Substitutions in a minibinder designed against a transcriptional regulator

Target sequence: MIEKASDATARSRWAPAPDQLPGDLTELTGPTQGTVVLPLHLAWSGLRAFDLGDEKLLLGMYRIVLLNGRREDYTCYLDAAQLIAHWPILRKMLGRGVRTVWEDRFAQLQPAAAA

Starting binder, 75 residues: SNLFQEKMKKKTLLTLDLILMIMKNAKEDEDDDELERKFEKVDEIVNEEDSFEEMKKVVGDDKAMMKLLKKKLNQ

Predicted starting complex, target first:
């Protein structure tokens, strides 16, 4: 009887250390199409294979990586253009801690400024 | 293993549908902590067998899905 995924979710909603974020969004050169298989440390108890042609699965994978990942995961699995394009939705799915760290670092992610 | 992954895919897609519906209906002043609590509750609902079967019956109707979600998340 493990505490539910809440412990992992609570840990993943906490802001990452600033040095875990990439120095620039152009470092995010992950795939933009096809099926991506996440490593076990990101997807240990759920779906591991994400068809990025499905918008919902793309959002799901991005949420997992942003909530649970570290620098290597961000650069390996996220794409800069896709992150920026989907940020208006993603930012609401991540919680204040993660959202704030990313938005403070990257002006491209601030919805009011980007409009 | 294939059957397990297909089940996980259906649960993941349902979870994402519910999260997106919560976000679409969220008021501008809704607290981020309250939204996170709602998302945690979605995971509980999706993982319970009875709730999963009930949601599967109604996922094909957006109005029914919204009604079910409001019932499960409003206190």
């Amino acid at each position: 009887m493990i505490e539910k995924a809440s412990d992992a979710t609570a840990r993943s909603r906490w802001a990452p250390a600033p040095d875990q974020l990439p120095g620039d969004l152009t470092e995010l050169t992950g795939p933009t199409q096809g099926t991506v298989v996440l490593p076990l440390h990101l997807a240990w108890s759920g779906l591991r294979a994400f068809d990025l042609g499905d918008e919902k699965l793309l959002l799901g994978m991005y949420r997992i990586v942003l909530l649970n990942g570290r620098r290597e995961d961000y650069t390996c699995y996220l794409d800069a253009a896709q992150l920026i394009a989907h940020w208006p939705i993603l930012r609401k799915m991540l919680g204040r801690g993660v959202r704030t760290v990313w938005e403070d670092r990257f002006a491209q992610l601030q919805p009011a400024a980007a409009a | 293993s294939n059957l397990f992954q297909e089940k996980m895919k259906k649960k993941t897609l349902l979870t994402l549908d519910l999260i997106l519906m919560i976000m679409k209906n969220a008021k501008e002043d809704e607290d981020d902590d309250e939204l996170e609590r709602k998302f945690e509750k979605v995971d509980e609902i999706v993982n319970e067998e009875d709730s999963f079967e009930e949601m599967k019956k109604v996922v094909g109707d957006d109005k029914a899905m919204m009604k079910l979600l409001k019932k499960k998340l409003n206190q």

The target site is largely helical. It offers nonpolar surface at Leu57, Leu59, Ile89, Met93 and the loop residue Leu47, among basic residues that include Lys56, Arg63, Lys92, Arg96 and Arg99. The starting binder lays mostly hydrophobic side chains from helix 1 across this surface, while helix 2 supplies Phe39 and several acidic residues. All structures and outcomes here reflect how a predictive model sees the interface, and none comes from an experiment.

In round 1, Ile19Tyr leaves the ranking about level with the starting design. The isoleucine lies against target Met93; the tyrosine keeps that contact and also packs and hydrogen bonds with target Arg63. However, the binder shifts, and helix 1 loses some packing on target Leu47, Lys56 and Leu57, which may cancel the gain. Ile19 stays.

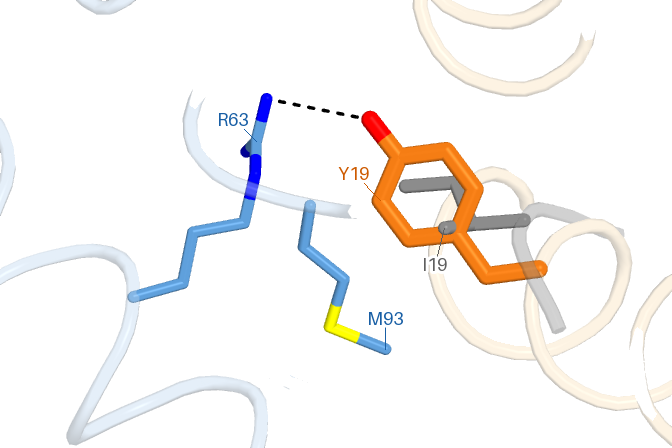
Ile19Tyr beside target Arg63 and Met93, with the old side chain in gray, the new one in orange and target residues in blue. Here and below, any dashes link polar atoms that lie close in one sampled model; some don't hold up in repeat predictions, and the text doesn't count them.

Round 2 makes Leu16Thr, which ranks better. The leucine touches target Lys56 and Gly60, whereas the smaller threonine reaches only Lys56. Elsewhere, binder Gln5 gains a hydrogen bond to the backbone of target Gly46 and packs on Leu47, and binder Phe39 meets target Lys92. The benefit may lie in these adjustments, since position 16 itself touches less. This becomes the best design so far.

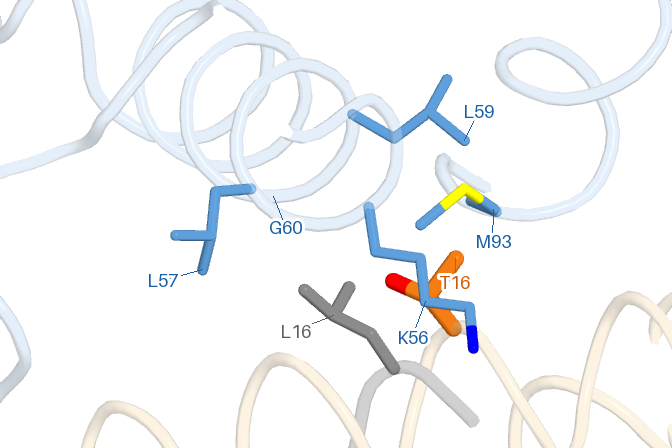
Leu16Thr with target Lys56, Leu57, Leu59, Gly60 and Met93.

Round 3 pairs Phe39Val with Asp43Lys, and the combination is expected to hurt. Valine lacks the ring's reach to target Lys92. Lysine replaces a salt bridge to target Arg63 with a positive charge beside that arginine. Either lost packing or repulsion could be responsible, and both substitutions are dropped.

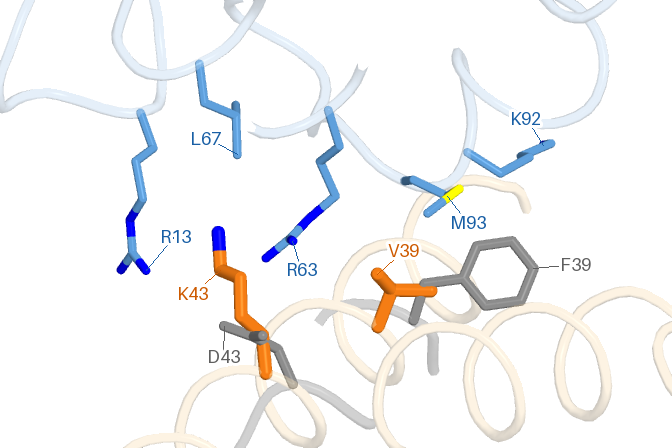
Phe39Val and Asp43Lys with target Arg13, Arg63, Leu67, Lys92 and Met93.

With Asn47Phe in round 4, the design ranks worse. This helix 2 asparagine has no lasting contact with the target, and the variant cannot be placed with confidence, so contacts offer no explanation. The asparagine is retained.

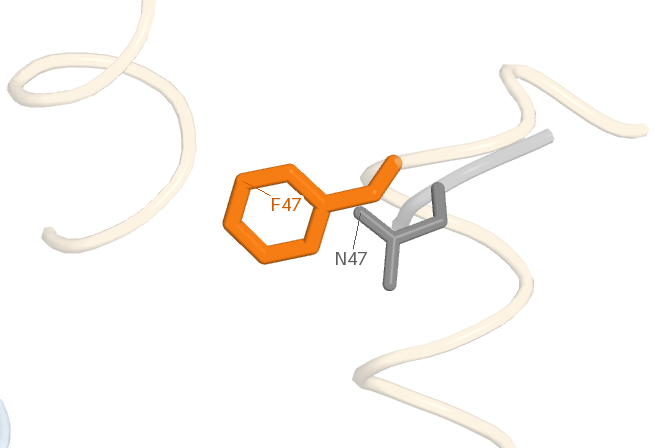
Asn47Phe, with the variant overlaid on the earlier pose and no target residue near enough to draw.

Round 5 tests Asp32Glu, with essentially no change in rank. The aspartate only grazes target Arg99, while glutamate, one methylene longer, forms salt bridges with Arg96 and Arg99. The charges match, but exposed ion pairs compete with water and may add little. The round 2 design remains the reference.

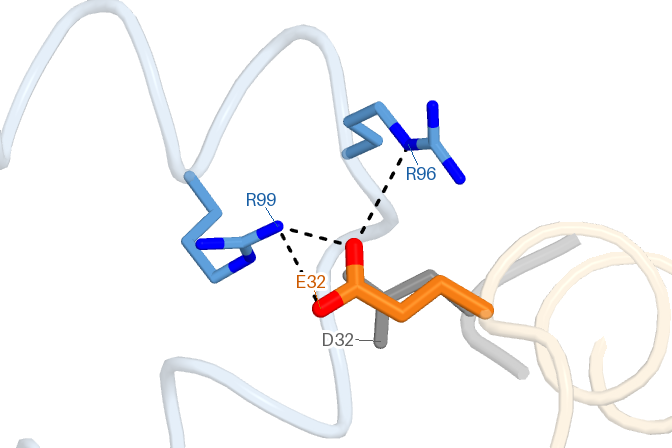
Asp32Glu near target Arg96 and Arg99, with the old binder overlaid on the new pose.

Round 6 combines Thr16Phe, Met23Ala and Asp32Glu, which together are expected to help. Where threonine touches only target Lys56, phenylalanine also reaches Leu47, Phe50, Leu57, Gly60 and Ile64, a largely nonpolar patch suited to a ring. Position 23 trades methionine's packing on target Ile89 and Lys92 for a close approach of alanine to Met93. Glu32 again pairs with target Arg96 and Arg99.

The pose shifts, releasing the contacts of binder Gln5 and bringing binder Thr12 and Leu13 onto target Leu47. Because Asp32Glu is neutral alone, the helix 1 changes probably matter, although their shares cannot be separated. All three substitutions are carried forward.

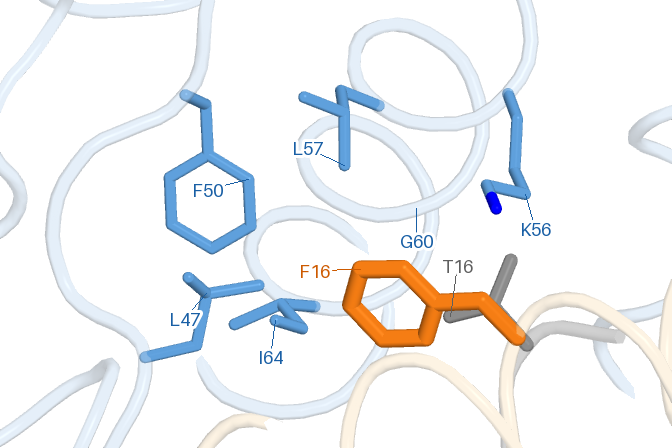
Thr16Phe among target Leu47, Phe50, Lys56, Leu57, Gly60 and Ile64, with the old binder overlaid on the new pose.

In round 7, Lys24Ile with Glu36Ser ranks far worse than the best design so far. Isoleucine packs on target Ile89, which the lysine only brushes. Serine, however, gives up the glutamate's hydrogen bond to the backbone of target Arg96 and most of its contact with Gly95. That loss may outweigh the new packing, or removing the lysine may itself be costly. Neither is kept.

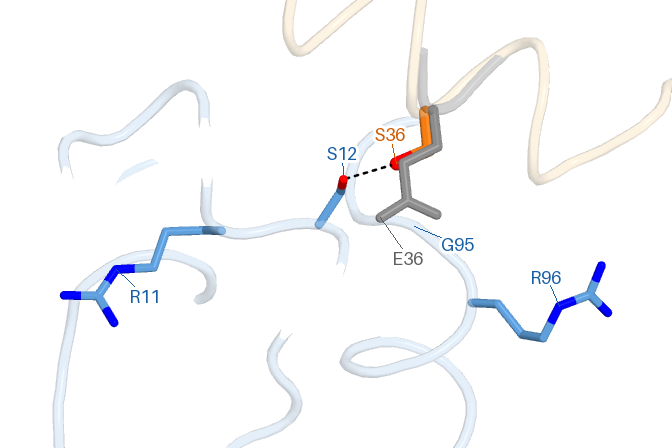
Glu36Ser with target Arg11, Ser12, Gly95 and Arg96.

Round 8 introduces Lys9Leu, which is expected to hurt. Both side chains rest on target Leu47, lysine presumably through its aliphatic stem, so the added hydrophobicity brings no new partner at this position. The contacts do not account for the decline, and Lys9 stays.

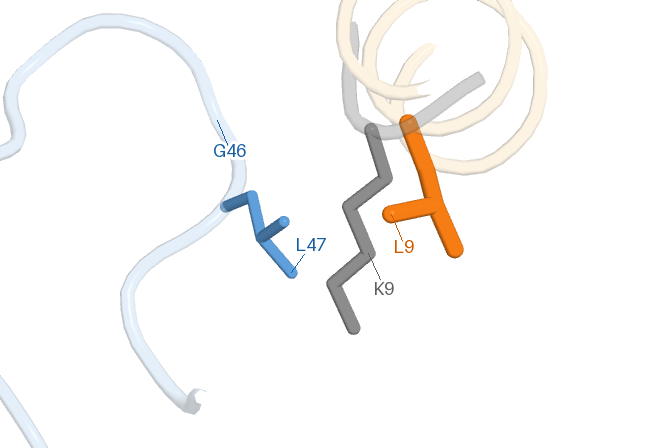
Lys9Leu beside target Gly46 and Leu47.

Ala64Glu, in round 9, makes no appreciable difference to the ranking. This position in binder helix 4 forms no stable target contact with either residue, so the added charge has no evident partner on the target. It is not adopted.

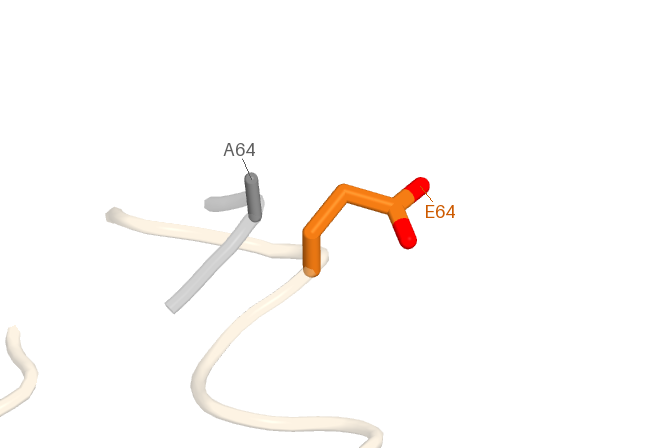
Ala64Glu, with no target residue near enough to draw.

Round 10 applies Phe16Leu and Leu20Ile, and the pair ranks better. Leucine keeps the ring's contacts with target Lys56, Leu57 and Gly60 but gives up Leu47, Phe50 and Ile64. At position 20, isoleucine retains target Leu59 and exchanges Ile89 for Lys56 and Met93. Binder Lys24 now packs on Ile89 and forms a salt bridge with target Glu55, while binder Asp43 loses its bridge to target Arg63.

The two aliphatic residues may seat helix 1 more comfortably, though neither is tested alone. Position 16 thus returns to its original leucine, with different neighbors, in the new best design so far.

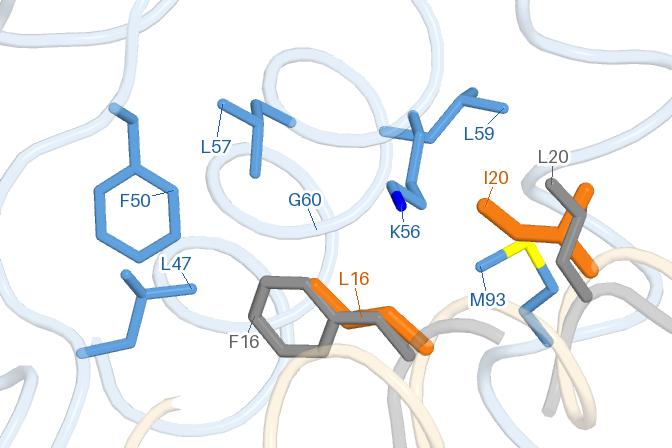
Phe16Leu and Leu20Ile with target Leu47, Phe50, Lys56, Leu57, Leu59, Gly60 and Met93.

Round 11 brings together Ala26Ser, Glu28Asp and Phe39Ser, and is expected to hurt substantially. In the binder loop, Ser26 keeps the backbone hydrogen bond to target Lys92 and adds one from its side chain, and Asp28 turns a glancing contact with that lysine into a salt bridge. Ser39, though, loses the ring's packing on target Lys92 and Met93. The polar gains plausibly fail to repay the lost nonpolar cover, and the set is discarded.

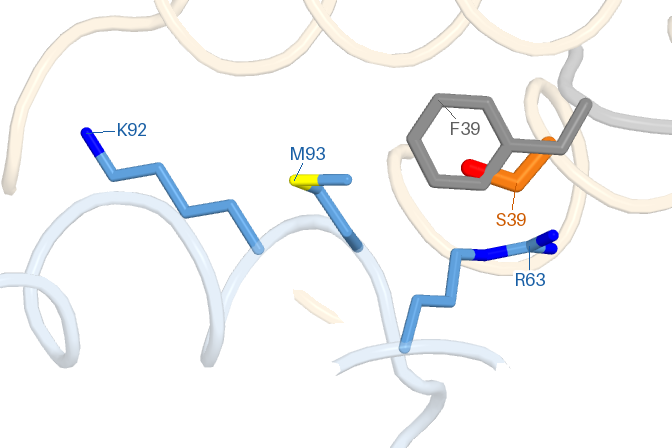
Phe39Ser with target Arg63, Lys92 and Met93.

The round 12 variant, Leu13Phe with Lys24Val and Phe39Met, ranks far worse. Phe13 adds target Leu57 to the existing Leu47 contact. Val24 cannot pair with target Glu55 and scarcely reaches Ile89, and Met39 holds target Met93 but not Lys92. The losses at positions 24 and 39 are likely contributors, although none of the three is isolated. The round 10 design stands.

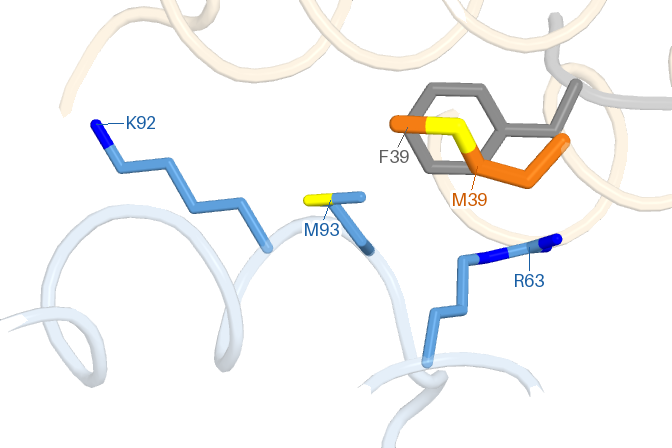
Phe39Met with target Arg63, Lys92 and Met93.

In round 13, Asp43Glu is expected to hurt. The aspartate has no persistent target contact in the current design, and the longer glutamate gains a salt bridge to target Arg63. Meanwhile binder Ala23 comes off target Met93, so the ion pair may be made at the expense of close packing. Asp43 is retained.

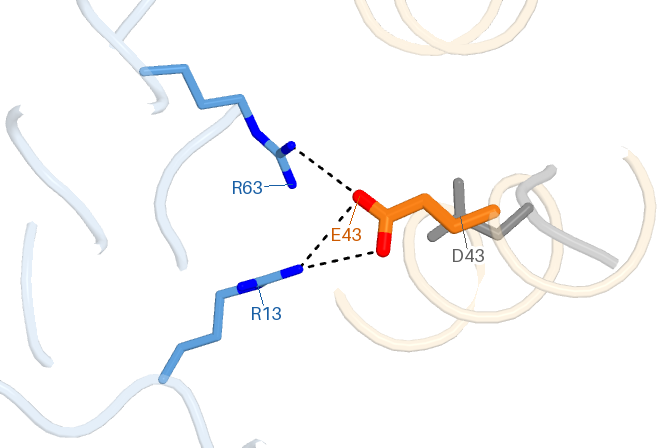
Asp43Glu near target Arg13 and Arg63.

Round 14 groups Thr12Tyr, Leu13Gln and Ala26Asn, and the design ranks much worse. Tyr12 extends beyond target Leu47 to Phe50 and Ile64, but polar Gln13 leaves Leu47, and Asn26 loses the backbone hydrogen bond to target Lys92. Binder Ile20, Ala23 and Lys24 also part from target Leu59, Met93 and Glu55, respectively. This suggests a loosening along helix 1, and the substitutions are set aside.

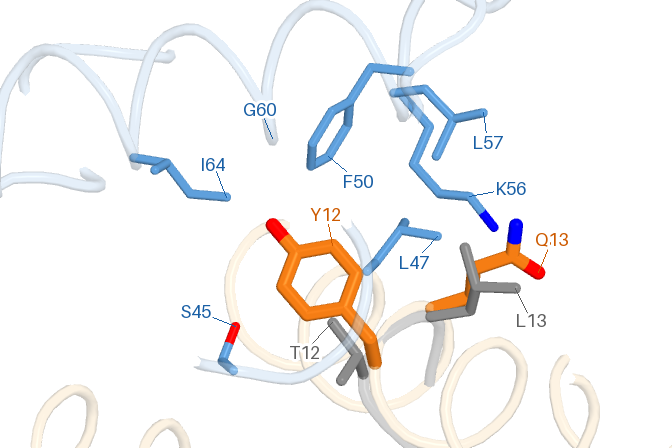
Thr12Tyr and Leu13Gln with target Ser45, Leu47, Phe50, Lys56, Leu57, Gly60 and Ile64.

For Lys9Ile in round 15, the expected harm is large. The lysine packs on target Leu47, while the shorter, branched isoleucine only skims it and Gly46. The binder also loses the contacts of its Leu13, Lys24 and Phe39 with target Leu47, Glu55 and Lys92. Since leucine keeps the Leu47 contact and still ranks worse, lysine's charge or flexibility may matter beyond packing. Lys9 again stays.

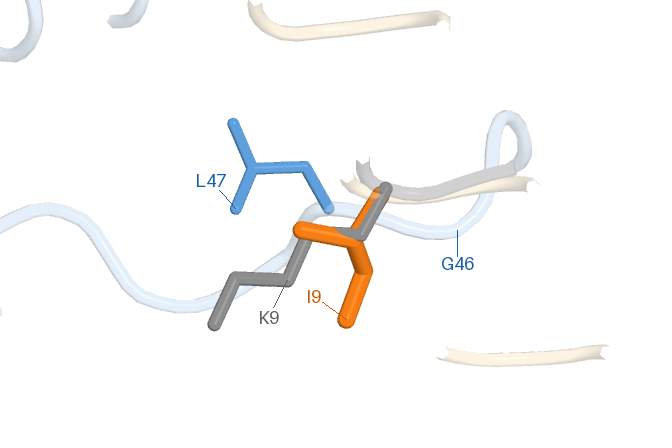
Lys9Ile beside target Gly46 and Leu47.

Round 16 makes Glu40Leu, which ranks far worse. The glutamate holds no regular target contact, and leucine gains packing on target Arg13. The contacts do not explain the drop, although removing a negative charge near a basic surface could contribute. The substitution is not kept.

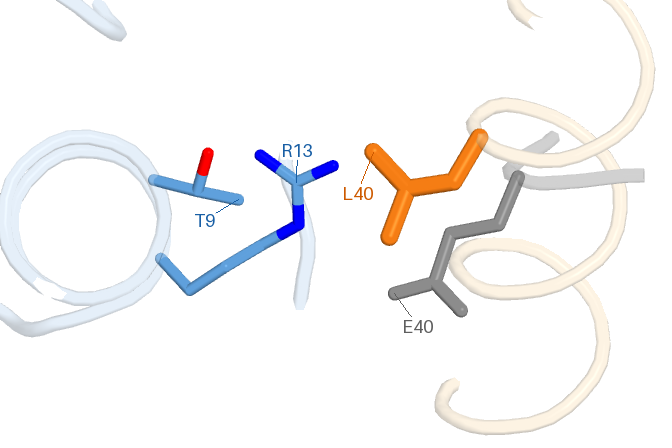
Glu40Leu near target Thr9 and Arg13.

The best design overall is that of round 10. It ranks far better than the start, has a confidently predicted interface, and differs by Leu20Ile, Met23Ala and Asp32Glu.

Final binder sequence: SNLFQEKMKKKTLLTLDLIIMIAKNAKEDEDEDELERKFEKVDEIVNEEDSFEEMKKVVGDDKAMMKLLKKKLNQ

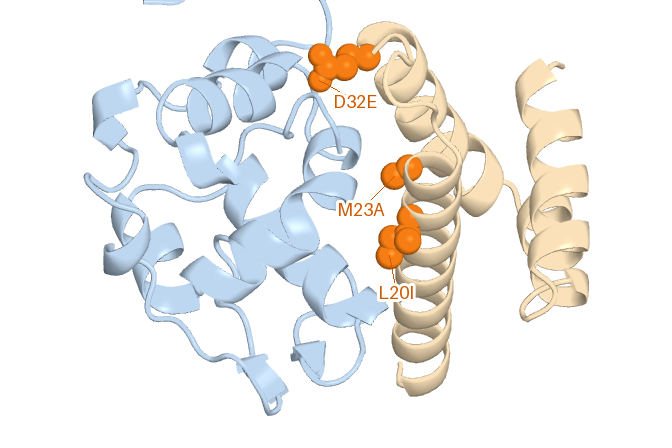
The final complex, with the target in pale blue, the binder in pale orange and side chains that differ from the start as orange spheres.

For this target, the predictions favor a closely fitted nonpolar face on binder helix 1. Thr12 and Leu13 cover target Leu47, Leu16 lies against target Lys56, Leu57 and Gly60, and Ile19, Ile20 and a small Ala23 surround target Met93. Position 16 accepts several side chains, with leucine alongside Ile20 ranking best. An aromatic Phe39 over target Lys92 and Met93 also appears preferred, though it is only ever replaced together with other residues.

Around this core, the favored design pairs binder Asp17 with target Lys56, binder Lys24 with target Glu55, and binder Glu32 and Asp33 with the target's Arg96 and Arg99 patch, while the backbone of binder Ala26 hydrogen bonds to target Lys92. The predictions argue against hydrophobic replacements for binder Lys9, Glu40 or Asn47, against lengthening Asp43 and, less certainly, against giving up Lys24 or Glu36. An extra salt bridge or nonpolar contact is not enough by itself to raise the ranking, and the predictions favor preserving the fit of helix 1 as a whole.